# A nanobody against a PqqD family chaperone

The surface this nanobody covers is a patch of helices and adjoining loops, where hydrophobic side chains lie among acidic ones. It belongs to the PqqD family peptide modification chaperone of Terriglobus albidus. All structures and outcomes here are computed, with each effect drawn from comparing predicted interfaces, and none is measured.

Target: MFSAEGGSMSSDSMSPDSMSPDSMTPDSIPQMTPGYRLHPTQDVVLIPEGVLELSGPSRDILLEVDGRRTVREIVHNLAAKYEGADENEMLDDVVALLGRLAERGVLQG

Starting nanobody: QVQLVESGGGLVQAEGSLRLSCLVSGDLFSLYTLGWYRQAPGKQREFVARIDARGSTEYADSVRGRFTISKDNSKKTLYLQMGSLQPEDTAVYYCRLEQSPPYWGQGTQVTVSS

The two are predicted to dock like this:
Amino acid sequence: MFSAEGGSMSSDSMSPDSMSPDSMTPDSIPQMTPGYRLHPTQDVVLIPEGVLELSGPSRDILLEVDGRRTVREIVHNLAAKYEGADENEMLDDVVALLGRLAERGVLQG
Amino acid sequence: QVQLVESGGGLVQAEGSLRLSCLVSGDLFSLYTLGWYRQAPGKQREFVARIDARGSTEYADSVRGRFTISKDNSKKTLYLQMGSLQPEDTAVYYCRLEQSPPYWGQGTQVTVSS
């Protein structure tokens, strides 16, 4: 799995209004791209060219992606597993992860 | 992949203090459980401390009360504040992402002189 934080602009240079329709936000409703699916038991996504490896937290998050709930709702439901964690920081991290997966074509929303 | 890079090691006199940092290049830093381990020459790598997503901490008995693990989610950085250092604390210190399979940093040398 490739997962990187370092390419994002974390300064005030980012603008939600200038972003393309594929930008992930807390109010986005993510969905797995047709033909991509989470492996039933392993921490991987099945993709046309093979597998995409996930970290353990990534699998937990993707299990909640259903095309019906916003990212914010998904994070709220996951918060019990990570009791005591800052939900807003979790939300920022989950938005970043789902955004990168969407850039790779794994998700829509 | 997640990469971990330690810094802040060096030479310090006994009873001194040192703060180690570990920069983590993963999207889910706030959700990670992260730890510090160390390996003295000729010894097996041993657990030092860990901190989970909730901020709950665990310490090896040999460092409890002298070392403090912490993190800064906004900087994606894990810290180890080491106080009351003794020569037996001399080791290479590694940060580790606690998962299966784990990810390790390359380590930073800490040398405590008497």
């Amino acid at each position: 799995m490739f997962s990187a934080e370092g390419g994002s602009m974390s300064s005030d240079s980012m603008s939600p209004d200038s972003m393309s329709p594929d930008s992930m936000t807390p109010d986005s409703i993510p969905q797995m791209t047709p033909g991509y699916r989470l492996h039933p038991t392993q921490d991987v996504v099945l993709i046309p060219e093979g597998v995409l490896e996930l970290s353990g937290p990534s699998r937990d998050i993707l299990l909640e992606v259903d095309g019906r709930r916003t990212v914010r709702e998904i994070v709220h439901n996951l918060a019990a597993k990570y009791e005591g964690a800052d939900e807003n920081e979790m939300l920022d991290d989950v938005v970043a992860l789902l955004g990168r997966l969407a850039e790779r074509g794994v998700l829509q929303g | 992949q997640v990469q971990l890079v330690e810094s802040g090691g060096g030479l310090v006199q006994a009873e001194g203090s040192l703060r180690l940092s570990c920069l983590v290049s993963g999207d889910l830093f706030s959700l990670y459980t992260l730890g510090w381990y160390r390996q003295a020459p000729g010894k097996q790598r041993e657990f030092v401390a860990r901190i989970d997503a909730r901020g709950s901490t665990e310490y090896a008995d040999s460092v409890r009360g002298r070392f403090t693990i912490s993190k800064d989610n906004s900087k994606k950085t894990l810290y180890l504040q080491m106080g009351s250092l003794q020569p037996e604390d001399t080791a290479v210190y590694y940060c580790r992402l606690e998962q299966s399979p784990p990810y390790w940093g390359q380590g930073t040398q800490v040398t405590v002189s008497s």

Numbering runs sequentially along each chain, without an antibody scheme. Each round makes a substitution in the parent, the best design so far.

## Round 1: Y32L

The binder's Tyr32, in CDR1, packs on target Pro57. Y32L is predicted to make no real difference to binding, so the parent stays. Leucine only grazes Gly56 and Pro57, while in CDR3, Gln99 picks up target Gly56 and Pro101 picks up Ser55. The aromatic ring seems dispensable.

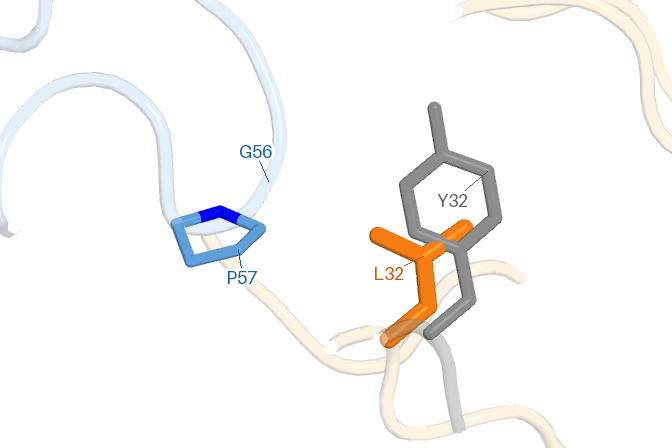
Y32L beside target Gly56 and Pro57, with the old side chain gray, the new one orange and target residues blue. Each close-up shows one of several predicted models, with close polar atoms joined by dashes; a bond that most other predictions lack is treated as absent in the text.

## Round 2: D27N

Asp27, in CDR1, packs on target Leu97 and forms a salt bridge with Arg100. D27N yields a tighter predicted binder and becomes the parent.

The pose shifts, and Asn27 now lies against target Glu89. The binder's Leu28 trades Ser58, Ile61 and Leu97 for Met90, its Ser30 gains Tyr82, and its Leu31 gains Ile61. Removing a negative charge probably lets the loop settle beside the acidic helix carrying Glu89 and Asp93.

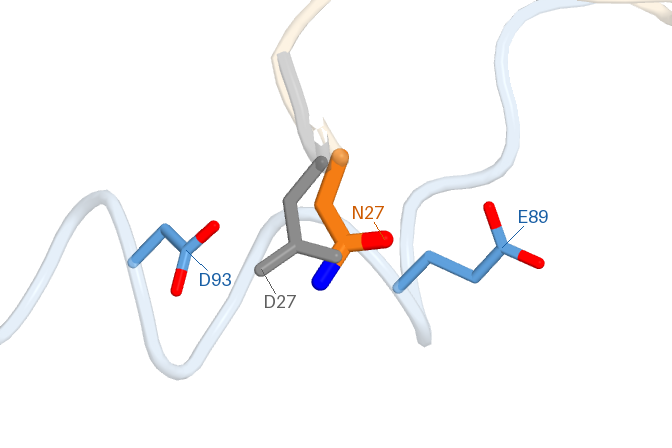
D27N near target Glu89 and Asp93, with the old binder laid onto the new pose.

## Round 3: L28I

Leu28 of CDR1 now rests on target Pro57, Met90 and Asp93. With L28I, binding would probably be severely compromised. No reliable pose emerges, but branching next to the backbone may fit poorly where leucine's more distant branch fits well.

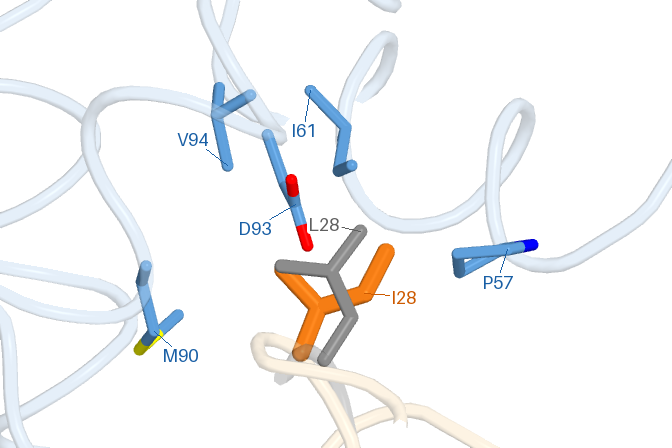
L28I with target Pro57, Ile61, Met90, Asp93 and Val94.

## Round 4: S30E

Ser30 of CDR1 lies against target Tyr82. S30E makes the modelled binding far worse. Glutamate keeps Tyr82 and adds Ala85, so lost packing is not the explanation. More likely, its charge is unwelcome beside a target loop bearing Glu83 and Asp86.

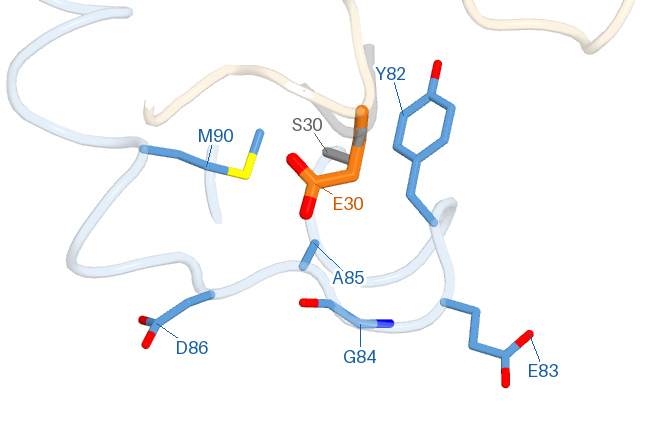
S30E with target Tyr82, Glu83, Gly84, Ala85, Asp86 and Met90.

## Round 5: Y32S

The parent retains Tyr32 against target Pro57. Y32S yields a much looser predicted binder, with no dependable placement on the target. Since leucine was tolerated, the position appears to need hydrophobic bulk, which serine lacks.

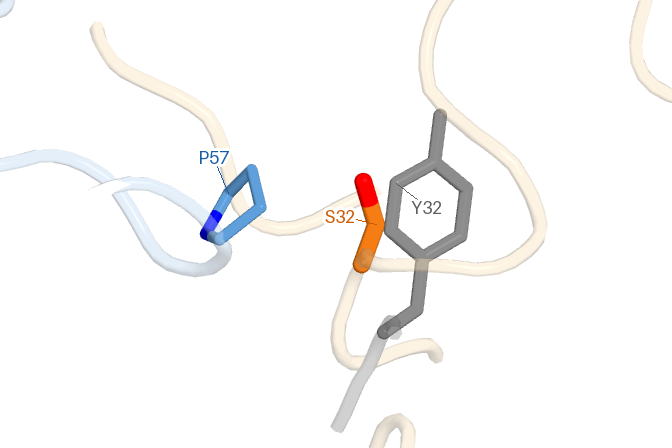
Y32S beside target Pro57.

## Round 6: A53V

Ala53, in CDR2, packs on target Tyr82. If A53V were made, binding would probably suffer badly. The model cannot place this variant with confidence; perhaps there is too little room for valine's extra methyl groups.

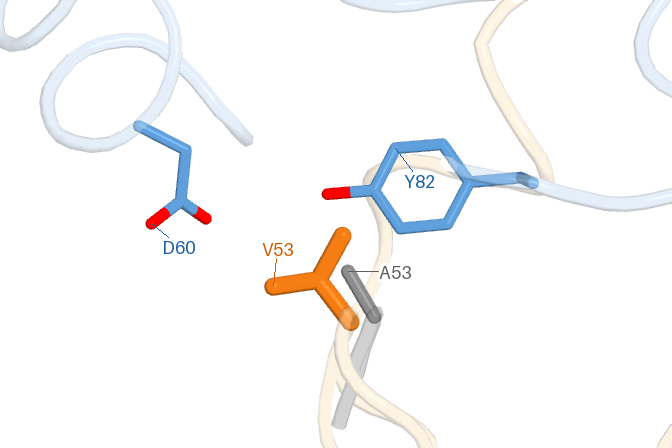
A53V with target Asp60 and Tyr82.

## Round 7: Q99N

Gln99, in CDR3, packs on target Gly56 and hydrogen-bonds to its backbone. Q99N is predicted to improve binding and is carried forward. Asparagine keeps both interactions, and the binder's Ser100 gains a backbone-to-backbone hydrogen bond with Gly56. The shorter amide plausibly draws CDR3 closer to a glycine whose main chain is easy to reach.

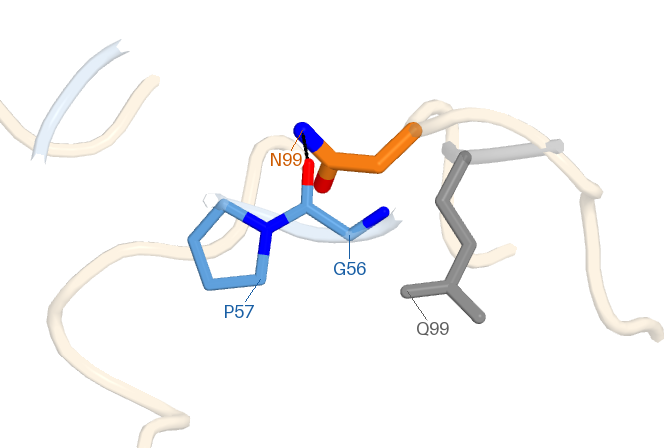
Q99N beside target Gly56 and Pro57.

## Round 8: N27H

In this parent, Asn27 packs on target Glu89 and hydrogen-bonds to its backbone. N27H gives a looser binder in the prediction. Histidine touches Glu89 and Asp93 but loses the hydrogen bond, suggesting that the compact amide has the better geometry for this spot.

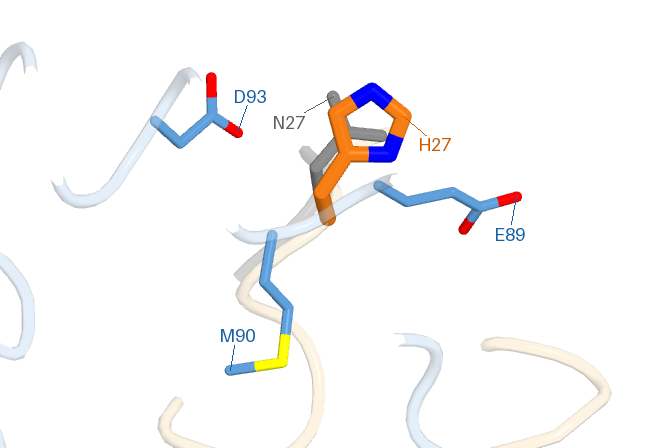
N27H with target Glu89, Met90 and Asp93.

## Round 9: L31A

Leu31 of CDR1 nestles among target Pro57, Ile61, Tyr82 and Met90. L31A would be expected to weaken binding sharply. The prediction settles on no clear pose, presumably because a lone methyl group cannot fill that hydrophobic pocket.

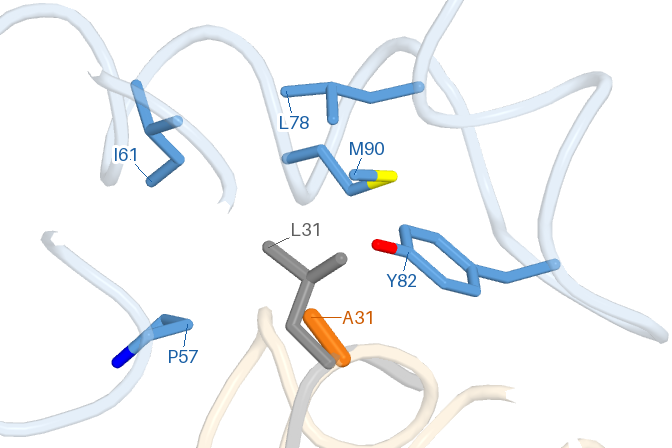
L31A with target Pro57, Ile61, Leu78, Tyr82 and Met90.

## Round 10: N99T

Asn99 packs on target Gly56 and hydrogen-bonds to its backbone. N99T makes predicted binding much worse. Threonine still touches Gly56, but the hydrogen bonds from both residue 99 and Ser100 are gone. Its short, branched side chain apparently cannot stand in for an amide.

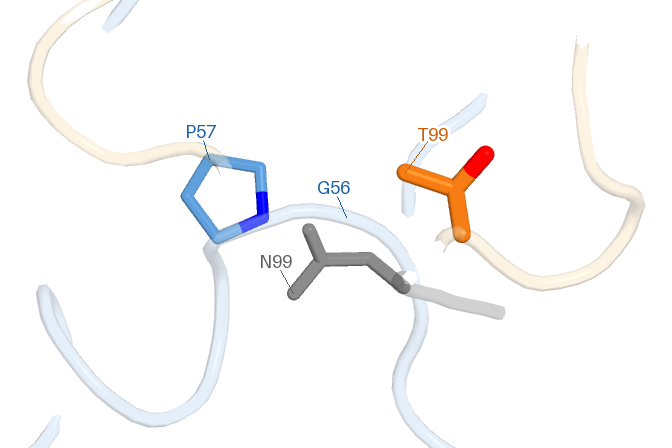
N99T beside target Gly56 and Pro57.

## Round 11: N99R

N99R puts a long, cationic side chain in place of the same amide at target Gly56. The result is a far looser computed binder, whose position on the target is uncertain. Arginine may be too large for so close an approach, even with acidic target residues nearby.

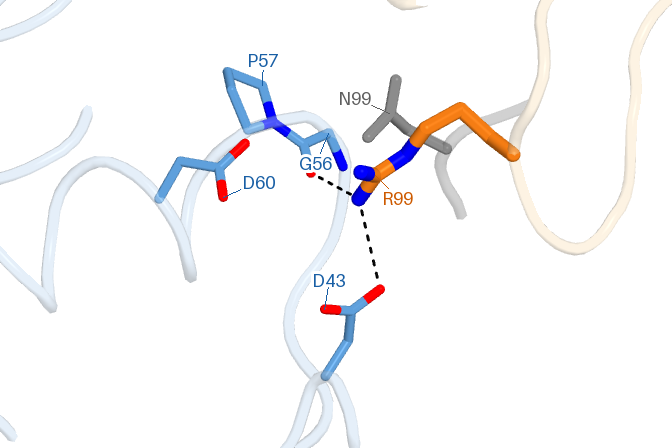
N99R with target Asp43, Gly56, Pro57 and Asp60.

## Round 12: P101Y

Pro101, in CDR3, only brushes target Ser55. With P101Y, binding would probably be compromised. Tyrosine touches Ser55 just as lightly, and the binder's Ser100 loses its backbone hydrogen bond to Gly56. Proline's contribution may lie in shaping the loop.

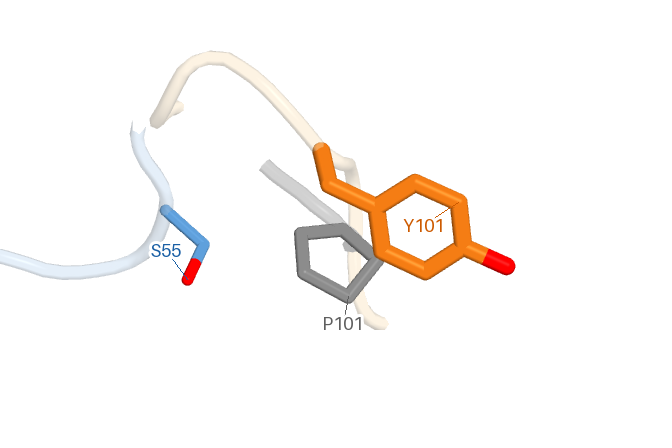
P101Y beside target Ser55.

## Round 13: P101L

P101L replaces that proline, at the edge of target Ser55, with an aliphatic side chain. Predicted binding is worse. Leucine finds no lasting contact, and the binder's Asn99 and Ser100 both let go of Gly56, although its Asn27 gains a hydrogen bond to target Asp93. This again suggests that proline's rigid backbone holds CDR3 in register.

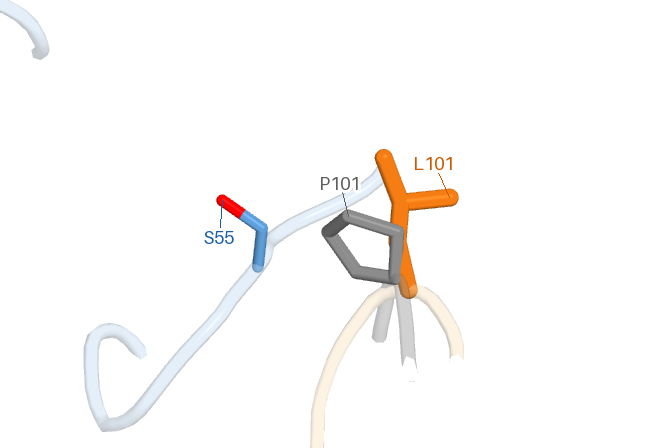
P101L beside target Ser55.

## Round 14: L28V

L28V shortens the CDR1 leucine that sits on target Pro57, Met90 and Asp93. It yields a much looser modelled binder, without a trustworthy pose. Valine shares isoleucine's branching at the beta carbon, so hydrophobicity alone seems insufficient here.

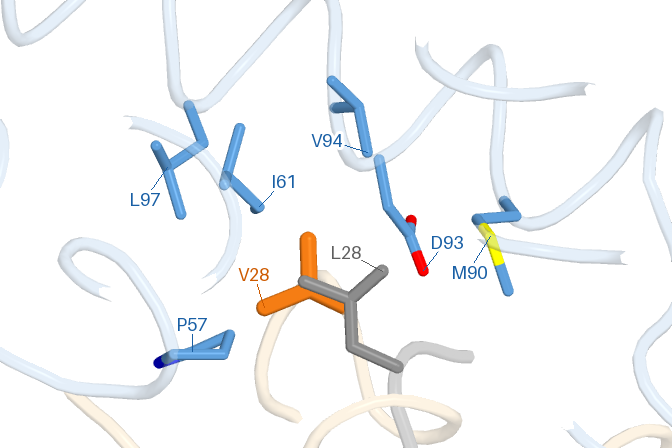
L28V with target Pro57, Ile61, Met90, Asp93, Val94 and Leu97.

## Round 15: S30P

Ser30 still packs on target Tyr82. S30P would probably improve binding, and this design becomes the parent. Proline contacts Tyr82 and Ala85, while the binder's Asn99 gives up its hydrogen bond to Gly56. Glutamate touched the same target residues, so the gain likely comes from a compact, uncharged ring that may also stiffen CDR1.

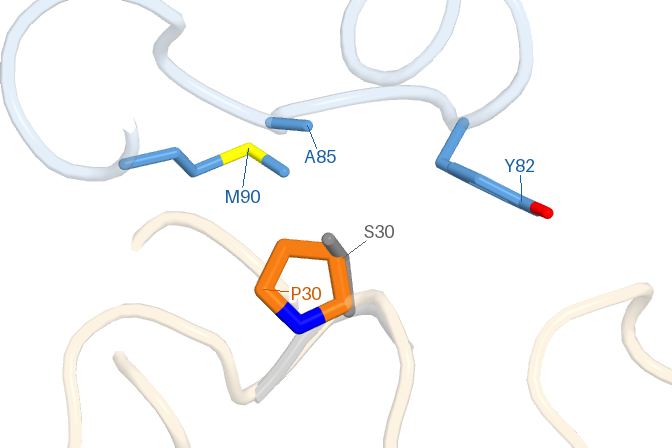
S30P with target Tyr82, Ala85 and Met90.

## Round 16: L28K

Leu28 remains on target Pro57, Met90 and Asp93. L28K is predicted to make binding far worse. Lysine forms a salt bridge with Asp93 but leaves Pro57 and Met90. The binder's Pro30 gains Met90 and its Tyr32 gains Gly56, while Asn99 and Ser100 lose their hold on Gly56. The ion pair seems a poor exchange for leucine's hydrophobic fit.

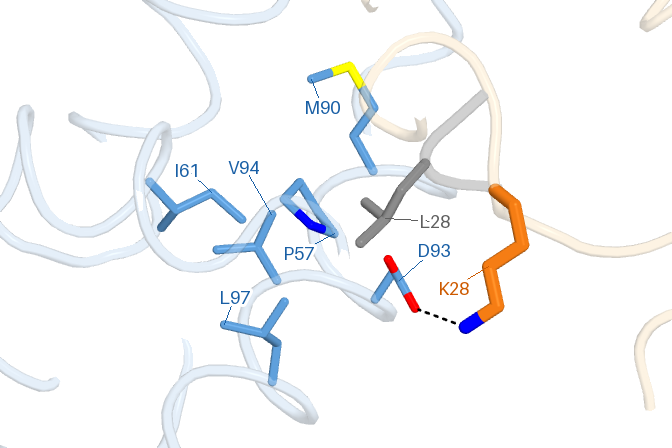
L28K with target Pro57, Ile61, Met90, Asp93, Val94 and Leu97.

## What this target wants from a binder

The best design carries D27N+S30P+Q99N. Its interface is modelled with confidence, and it is predicted to bind far better than the starting nanobody.

Final nanobody: QVQLVESGGGLVQAEGSLRLSCLVSGNLFPLYTLGWYRQAPGKQREFVARIDARGSTEYADSVRGRFTISKDNSKKTLYLQMGSLQPEDTAVYYCRLENSPPYWGQGTQVTVSS

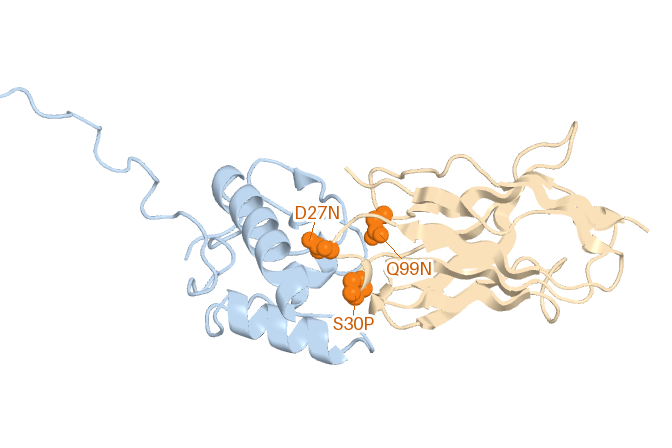
The whole final complex, with the target pale blue, the binder pale orange and the side chains that differ from the start as orange spheres.

The predictions favor a hydrophobic core built on CDR1. Binder positions 28 and 31 want leucine, together covering target Pro57, Ile61, Tyr82 and Met90. Position 32 needs bulk beside Pro57, from tyrosine or leucine. Against target Tyr82, the models prefer proline at binder position 30 and a small alanine at 53.

At the rim, asparagine is favored both at binder position 27, beside target Glu89, and at 99, beside Gly56. Keeping Pro101 appears to help the binder's Ser100 pair its backbone with Gly56. The framework also makes contacts, though these were never varied: Asn73 hydrogen-bonds to the backbone of target Glu83, and Lys76 forms a salt bridge with Glu89.

The predictions argue against acidic side chains at binder positions 27 and 30, beta-branched ones at 28, 53 and 99, and small ones at 31 and 32. Although the patch is acidic, they also disfavor lysine at 28 and arginine at 99, where fit seems to count for more than complementary charge.